The target is a transketolase C-terminal domain-containing protein from Streptomyces violaceusniger, and the sequence used here may be just one domain of it.

Target sequence: MEHGTGSDLTLIATGSMVHPALEAAAALTADGYSVGVLDMHTVKPLDETAVLKAARGSRLLMTVEEHNVLGGLGGAVAELISEHGVPVRLHRHGIRDQYSLIGPPTHLYRHYRLDAAGVETEARDLLHAGTR

Its site spans a helical face running from Val18 to Asp31, a strand from Val35 to Asp39 with nearby loops, and a charged helical patch that includes Arg110, Glu120 and Arg124. The binder is a 94-residue minibinder that meets this surface with its first and second helices and the loop between them.

Starting binder: SSEAREFIRFIESELEYFRETYISKIYKRNKGDRFYFLDPDDERDRKIIRLFRPFRKLERLVRRIEEGGELNPEDFEEALRLYLELRGLMKELQ

In silico complex, binder last:
């Protein structure tokens, strides 16, 4: 029975990362993986019920975030999972706190792999590493 | 050439239209829920799922052409084939 949380992977995304995550999940689903997306409307407060549902329903979680004002999603999720002892693997995907690049937004997203293709590739690599 | 640039610009515009359309369908499918999931056993979800492989292929091809600055005949034929495939799939989506 399906519960709306991809059993292979749930992408937890906020803000402008929701659309890239939806595209990545759909592409991975087309390749046979069970992948869902949790839209985290805000990081503060964290929707703990939704995060725990995803953590218990998936063998892998991946947070997708921009580091600027929305940084810390991965940390908040990690703390919650640890405090509740949920046996799920978490991977953080986002921009590191580095002031290294200036350029057109589309080029920066592509560089940091925050476009849909980058999110998809990162997620696929995690799925393969976990099952091989 | 100006024809190559115009073709690529057209394809980029169409890809954006397709993206907006299928994202809207995903949202409508899951309205009122924070979880977005496409069920491969659901006929309507399968129609959305079928878009993504050709969409991704065309998107990658366009990016490669833009980065390389050249549109050879093989890339043009492949882009057109993928575009027509997507047009057909989008019609089935409604």
């Amino acid at each position: 029975m399906e519960h709306g949380t991809g059993s292979d992977l749930t992408l937890i995304a906020t803000g402008s990362m929701v659309h890239p995550a939806l595209e990545a999940a759909a592409a991975l689903t087309a390749d046979g993986y069970s992948v869902g997306v949790l839209d985290m409307h805000t990081v503060k407060p964290l929707d703990e019920t939704a995060v725990l549902k995803a953590a218990r329903g998936s063998r892998l979680l991946m947070t997708v975030e921009e580091h600027n004002v929305l940084g810390g999603l991965g940390g908040a999720v990690a703390e919650l999972i640890s405090e509740h002892g949920v046996p799920v693997r978490l991977h953080r995907h986002g921009i590191r706190d580095q002031y290294s690049l200036i350029g057109p937004p589309t080029h920066l997203y592509r560089h940091y792999r925050l476009d849909a293709a980058g999110v998809e590739t990162e997620a696929r690599d995690l799925l393969h590493a976990g099952t091989r | 050439s100006s024809e190559a640039r115009e073709f690529i610009r057209f394809i980029e515009s169409e890809l954006e239209y397709f993206r907006e359309t299928y994202i809207s369908k995903i949202y409508k499918r899951n309205k009122g829920d924070r979880f977005y999931f496409l069920d491969p056993d659901d006929e309507r979800d399968r129609k959305i799922i079928r878009l993504f492989r050709p969409f991704r292929k065309l998107e990658r091809l366009v990016r490669r052409i833009e980065e390389g600055g050249e549109l050879n005949p093989e890339d043009f034929e492949e882009a057109l084939r993928l575009y027509l495939e997507l047009r057909g799939l989008m019609k089935e989506l409604q």

All structures here are models, and whether a swap helps, harms or leaves binding alone is decided by computation, not by experiment. Each mutant is made from, and compared with, the best binder so far, called the working design. Swaps are always in the binder.

The first mutant changes leucine 38 to phenylalanine in the loop and arginine 63 to tyrosine in the second helix, and is predicted to strengthen binding. Leu38 touches only the target's Ala26, whereas the larger ring spreads across Ala25, Ala26 and Thr29. Tyr63 gives up a salt bridge to target Asp115 but still lies against Arg110, now without a like charge. Better nonpolar coverage and less repulsion are both plausible, and their shares cannot be separated. Both swaps enter the working design.

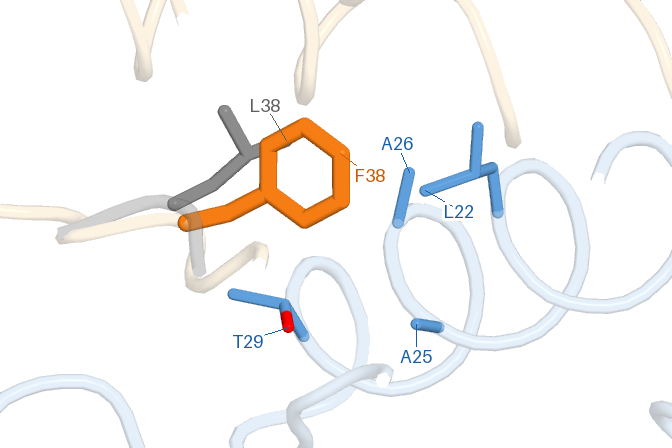
Leucine 38 to phenylalanine beside target Ala25, Ala26 and Thr29, with the old side chain gray, the new one orange and target residues blue. Throughout, dashed lines are the polar contacts of just the one model drawn; the text counts only contacts that most of the models share.

Changing arginine 56 to leucine, in the second helix, is predicted to weaken binding greatly. The arginine rests on target Ala116 and Ala117 and forms a salt bridge with Glu120. Leucine reaches Ala116 and Glu120 but offers the carboxylate no partner, which probably explains much of the loss. The binder's Glu59 also comes close to the like-charged target Glu23. Arg56 stays.

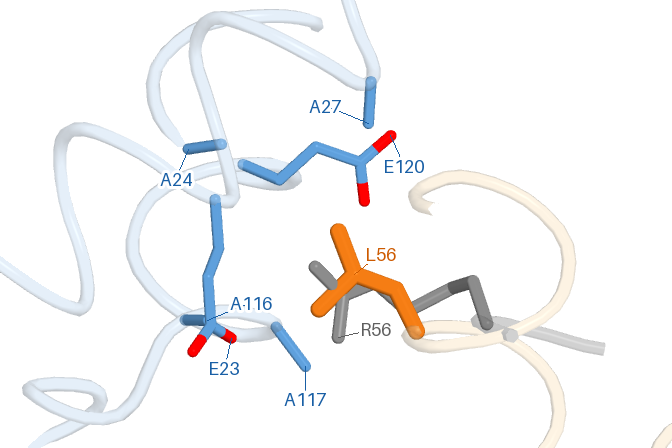
Arginine 56 to leucine near target Ala116, Ala117 and Glu120.

With phenylalanine 52 changed to alanine, also in the second helix, the mutant is expected to be a stronger binder. The ring contacts target Glu23, Ala26 and Ala27, while the methyl group keeps just the alanines. A small side chain may let the helices sit together more comfortably, without a greasy ring beside the charge of Glu23. Ala52 joins the working design.

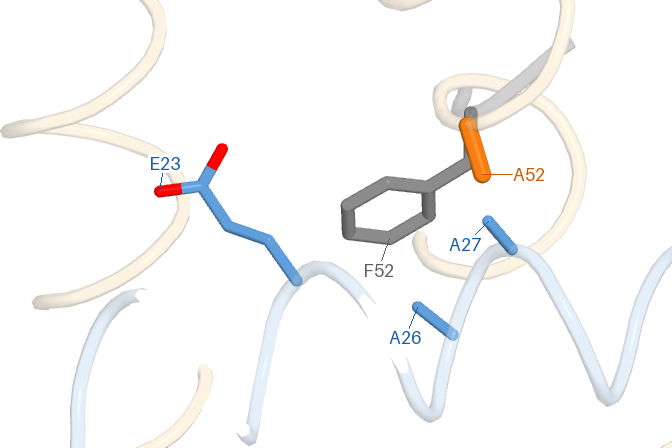
Phenylalanine 52 to alanine opposite target Glu23, Ala26 and Ala27.

A mutant pairing tyrosine 22 to asparagine, in the first helix, with arginine 53 to lysine, in the second, is expected to be a much weaker binder. Tyr22 only grazes target Glu23 and Ala26, and asparagine makes no lasting contact. Lys53 preserves the salt bridge to target Asp31 and adds contact with Ala30, but the binder's Tyr27 loses its hydrogen bond to target His19. The missing ring may unsettle the first helix, though either swap could be responsible. Neither is kept.

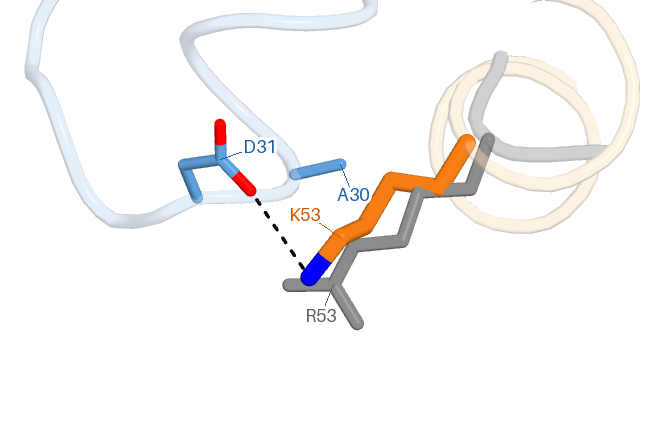
Arginine 53 to lysine beside target Ala30 and Asp31.

In the loop, tyrosine 36 to isoleucine is predicted to weaken binding. Tyrosine lies against target Leu22 and Val37, and its backbone hydrogen-bonds to that of Val37. Isoleucine retains the hydrogen bond and the Leu22 contact but no longer nestles against Val37. A short, branched side chain seems to fit this surface less well than a flat ring, and Tyr36 remains.

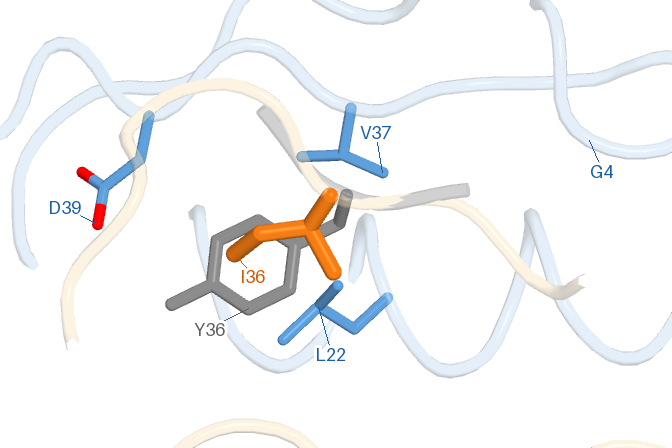
Tyrosine 36 to isoleucine near target Leu22, Val37 and Asp39.

Isoleucine 49 to methionine together with arginine 53 to lysine, both in the second helix, is predicted to weaken binding sharply. Each keeps its target partners, Thr29 and Ala30 for position 49 and Asp31 for position 53. Elsewhere, the binder's Phe37 leaves target Ser34 and Val35, its Ala52 leaves Ala26, and its Arg34 gains contact with target Leu38. This suggests a small shift in how the binder sits, which cannot be assigned to one swap. The pair is dropped.

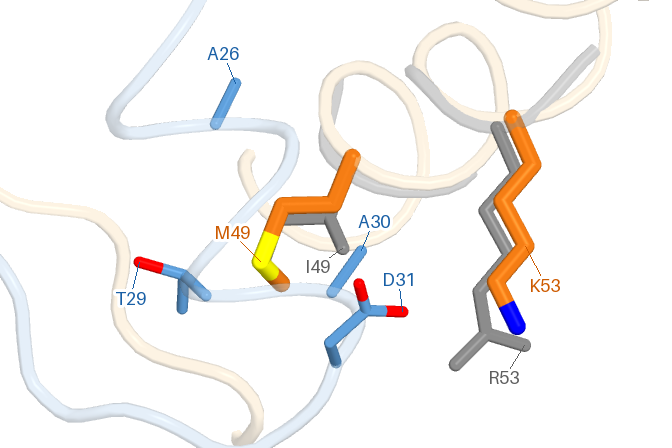
Isoleucine 49 to methionine and arginine 53 to lysine over target Thr29, Ala30 and Asp31.

Combining tyrosine 22 to phenylalanine with tyrosine 36 to isoleucine gives what is expected to be a weaker binder. Phe22 settles more firmly against target Glu23 and Ala26 than tyrosine does, while Ile36 again loses side-chain contact with target Val37. The outcome resembles that of Ile36 alone, so the loop swap is the likely cause, and neither is adopted.

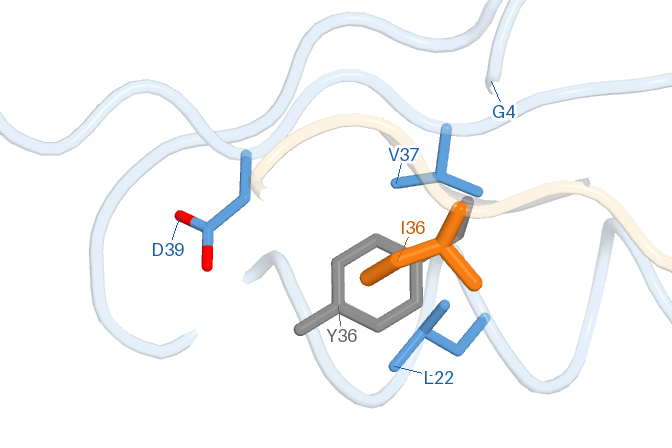
Tyrosine 36 to isoleucine, in the double mutant, by target Leu22 and Val37.

When tyrosine 22 to phenylalanine accompanies isoleucine 49 to methionine, predicted binding is about unchanged. Phe22 leans on target Glu23, and Met49 extends to Ala26 while holding Thr29 and Ala30. The binder's Ala52 loses Ala26, and its Phe37 trades target Ser34 and Val35 for Gly36. Gains and losses may cancel, and the working design stands.

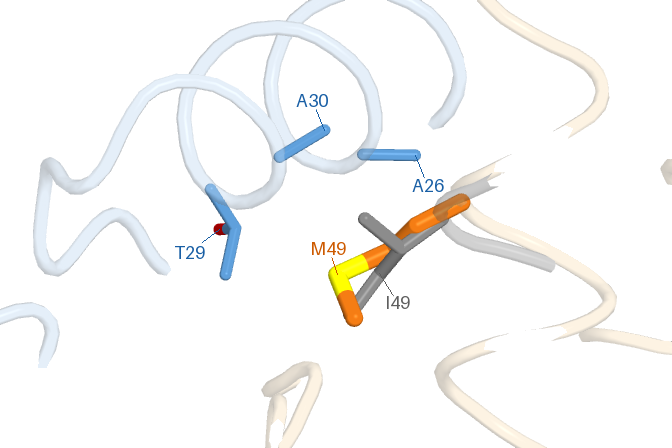
Isoleucine 49 to methionine across target Ala26, Thr29 and Ala30.

Glutamate 12 to valine in the first helix, made with arginine 56 to lysine, is expected to give a far weaker binder. Position 12 has no stable target contact in either form. Lysine keeps the salt bridge to target Glu120, but loses Ala116 and Ala117 and approaches the positive Arg124. A new salt bridge from binder Glu67 to target Arg110 does not make up the difference. Charge alone may be insufficient at position 56, although Val12 could also affect the binder's own helix. Both swaps are discarded.

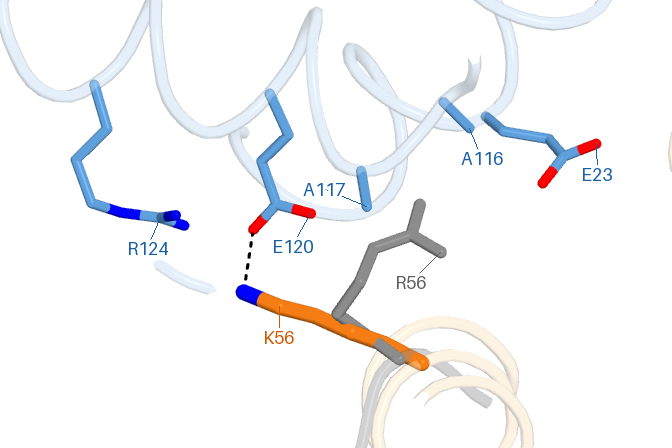
Arginine 56 to lysine among target Ala116, Ala117, Glu120 and Arg124.

Swapping the loop's phenylalanine 35 to histidine is predicted to weaken binding severely. Phenylalanine lies against target Gly4, Thr5 and Leu38. The mutant cannot be placed reliably on the target, so its contacts are unknown. A smaller, more polar ring is presumably a poor match for this patch, and Phe35 is retained.

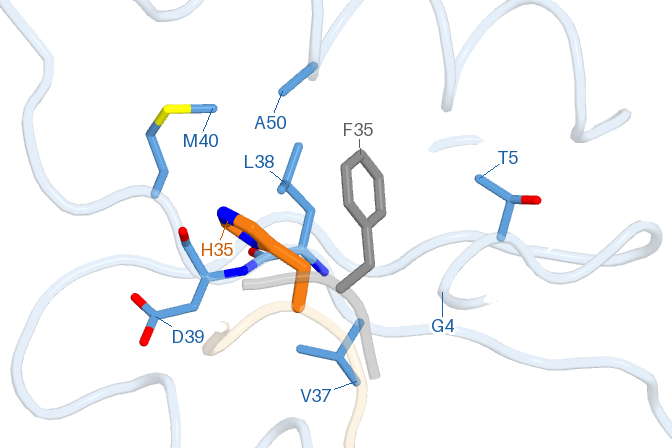
Phenylalanine 35 to histidine, overlaid on the working design's pose, near target Gly4, Thr5 and Leu38.

Arginine 56 to leucine, now made with Ala52 present, is again predicted to weaken binding greatly. Leucine touches target Ala27 as well as Ala116 and Glu120, but the salt bridge and the Ala117 contact are gone. The extra nonpolar contact apparently cannot replace them, so arginine is kept.

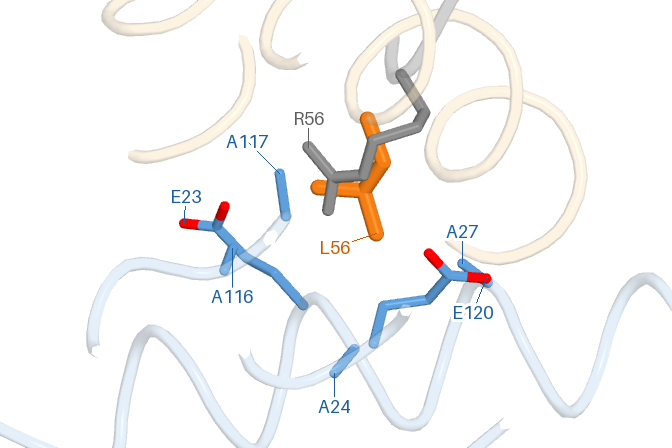
Arginine 56 to leucine between target Ala27, Ala116 and Glu120.

A loop mutant carrying phenylalanine 35 to histidine and phenylalanine 37 to valine is expected to be a much weaker binder. His35 merely brushes target Thr10, Val37 and Leu38. Phe37 spans target Gly4, Gly6, Ser34 and Val35, whereas valine reaches only Gly4 and Thr5. Glycines expose backbone that a broad ring can cover well, but His35 is very damaging by itself, so the valine's own cost is unknown. Both phenylalanines stay.

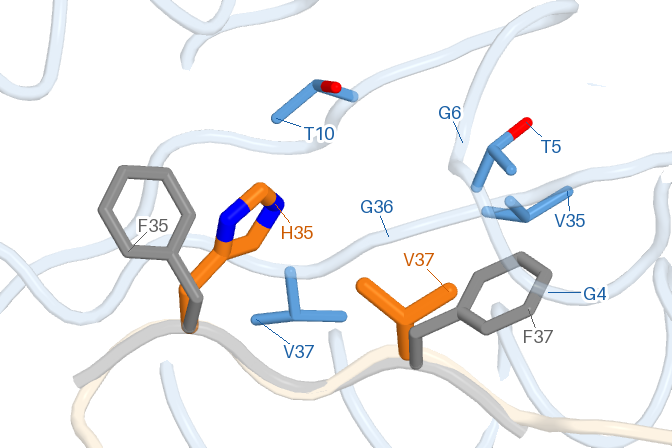
Phenylalanine 35 to histidine and phenylalanine 37 to valine near target Gly4, Thr5, Gly6 and Val35.

Arginine 34 to aspartate in the loop, with glutamate 66 to leucine in the second helix, is predicted to weaken binding drastically. Arg34 makes a backbone hydrogen bond with target Asp39 and a salt bridge with Asp47, while Glu66 only skims Arg110. No trustworthy arrangement emerges for the mutant. Putting a negative charge beside these aspartates is the likelier cause, though it is not tested separately. Neither swap is carried forward.

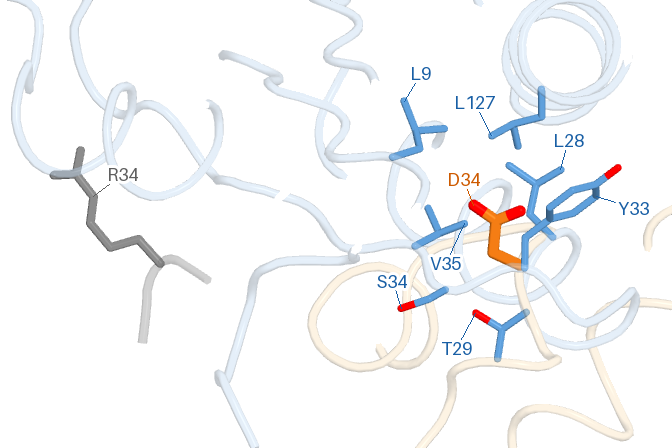
Arginine 34 to aspartate, overlaid on the working design's pose, with target Thr29, Tyr33, Ser34 and Val35 among the residues drawn.

On its own, isoleucine 49 to methionine is expected to give a much weaker binder, and is not adopted. Both side chains contact target Thr29 and Ala30, and the only loss is between binder Phe37 and target Ser34, too little to explain the result. Met49 could thus account for the earlier decline with Lys53, while Phe22 appears to offset its cost.

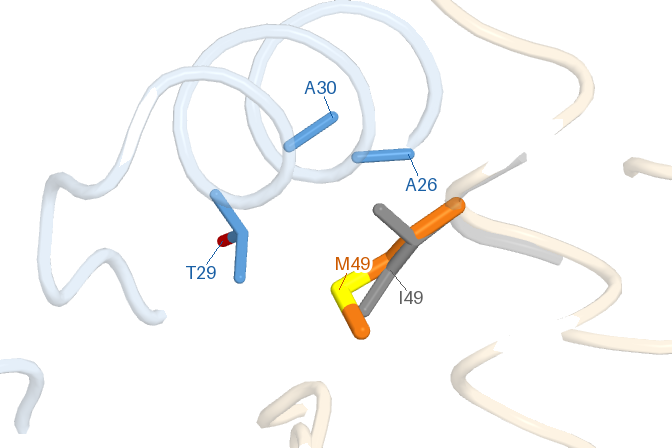
Isoleucine 49 to methionine beside target Ala26, Thr29 and Ala30.

Tyrosine 36 to methionine is predicted to weaken binding substantially. Methionine keeps target Leu22, Val37 and the backbone hydrogen bond, and even reaches Asp39. However, binder Tyr27 loses its hydrogen bond to target His19, and Phe37 slips from target Gly6 and Ser34. Taken with the isoleucine result, this suggests that the ring's shape matters, perhaps also in positioning its neighbors. Tyrosine holds its place.

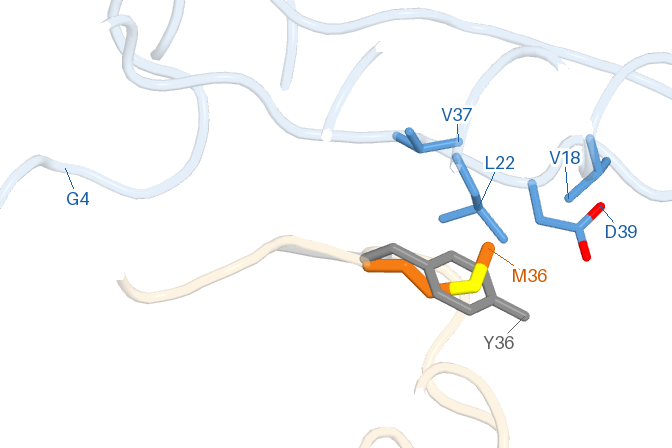
Tyrosine 36 to methionine near target Val18, Leu22, Val37 and Asp39.

Shortening glutamate 66 to aspartate is predicted to leave binding essentially as it is. The faint contact with target Arg110 disappears, as does that between binder Phe37 and target Gly4. Position 66 seems peripheral, and the working design keeps its glutamate.

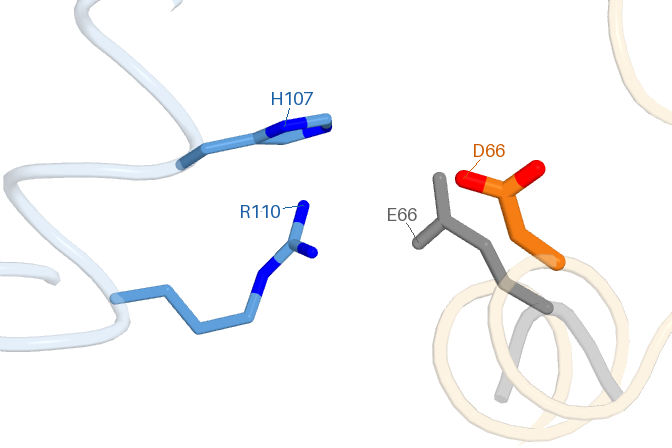
Glutamate 66 to aspartate near target His107 and Arg110.

With tyrosine 27 to lysine in the first helix and tyrosine 63 to methionine in the second, the mutant is expected to bind about equally well. Lys27 still hydrogen-bonds to target His19, though the ring's packing against His19 and Leu22 is lost. Met63 lies against target Arg110 as tyrosine does. Neither ring appears essential in this combination, but the swaps bring no gain and are left out.

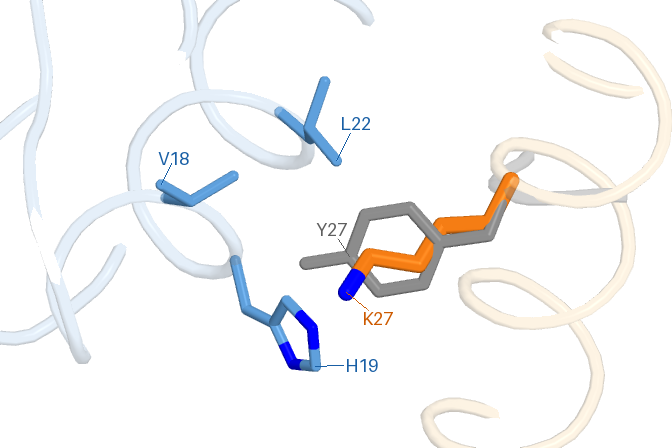
Tyrosine 27 to lysine beside target Val18, His19 and Leu22.

The best design overall is therefore the third mutant, carrying leucine 38 to phenylalanine, phenylalanine 52 to alanine and arginine 63 to tyrosine. It is expected to be a far stronger binder than the starting design, and its interface is modelled with confidence.

Final binder: SSEAREFIRFIESELEYFRETYISKIYKRNKGDRFYFFDPDDERDRKIIRLARPFRKLERLVYRIEEGGELNPEDFEEALRLYLELRGLMKELQ

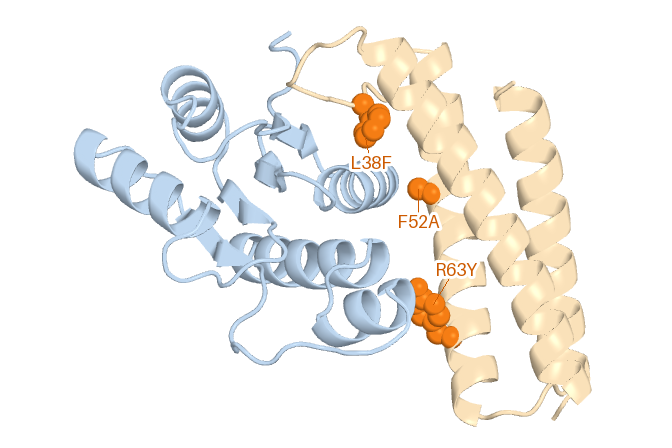
The final complex, with the target pale blue, the binder pale orange and side chains that differ from the start as orange spheres.

For this target, the predictions favor an aromatic binder loop, with Phe35, Tyr36, Phe37 and Phe38 covering the target's glycine-rich loop, strand and neighboring helix, and a backbone hydrogen bond from position 36 to target Val37. Against the target's alanine-rich helical face, they favor a small Ala52 and, with Tyr22 present, a branched Ile49. Binder arginines pair with the target's acids, Arg34 with Asp47, Arg53 with Asp31 and Arg56 with Glu120, and the evidence is clearest for Arg56. Positions 27 and 63 look more tolerant, suiting a hydrogen-bond partner for target His19 and an uncharged neighbor for target Arg110, respectively. The choices to avoid are histidine at 35, isoleucine or methionine at 36, methionine alone at 49, a bulky ring at 52, leucine and probably lysine at 56, and probably an acid at 34.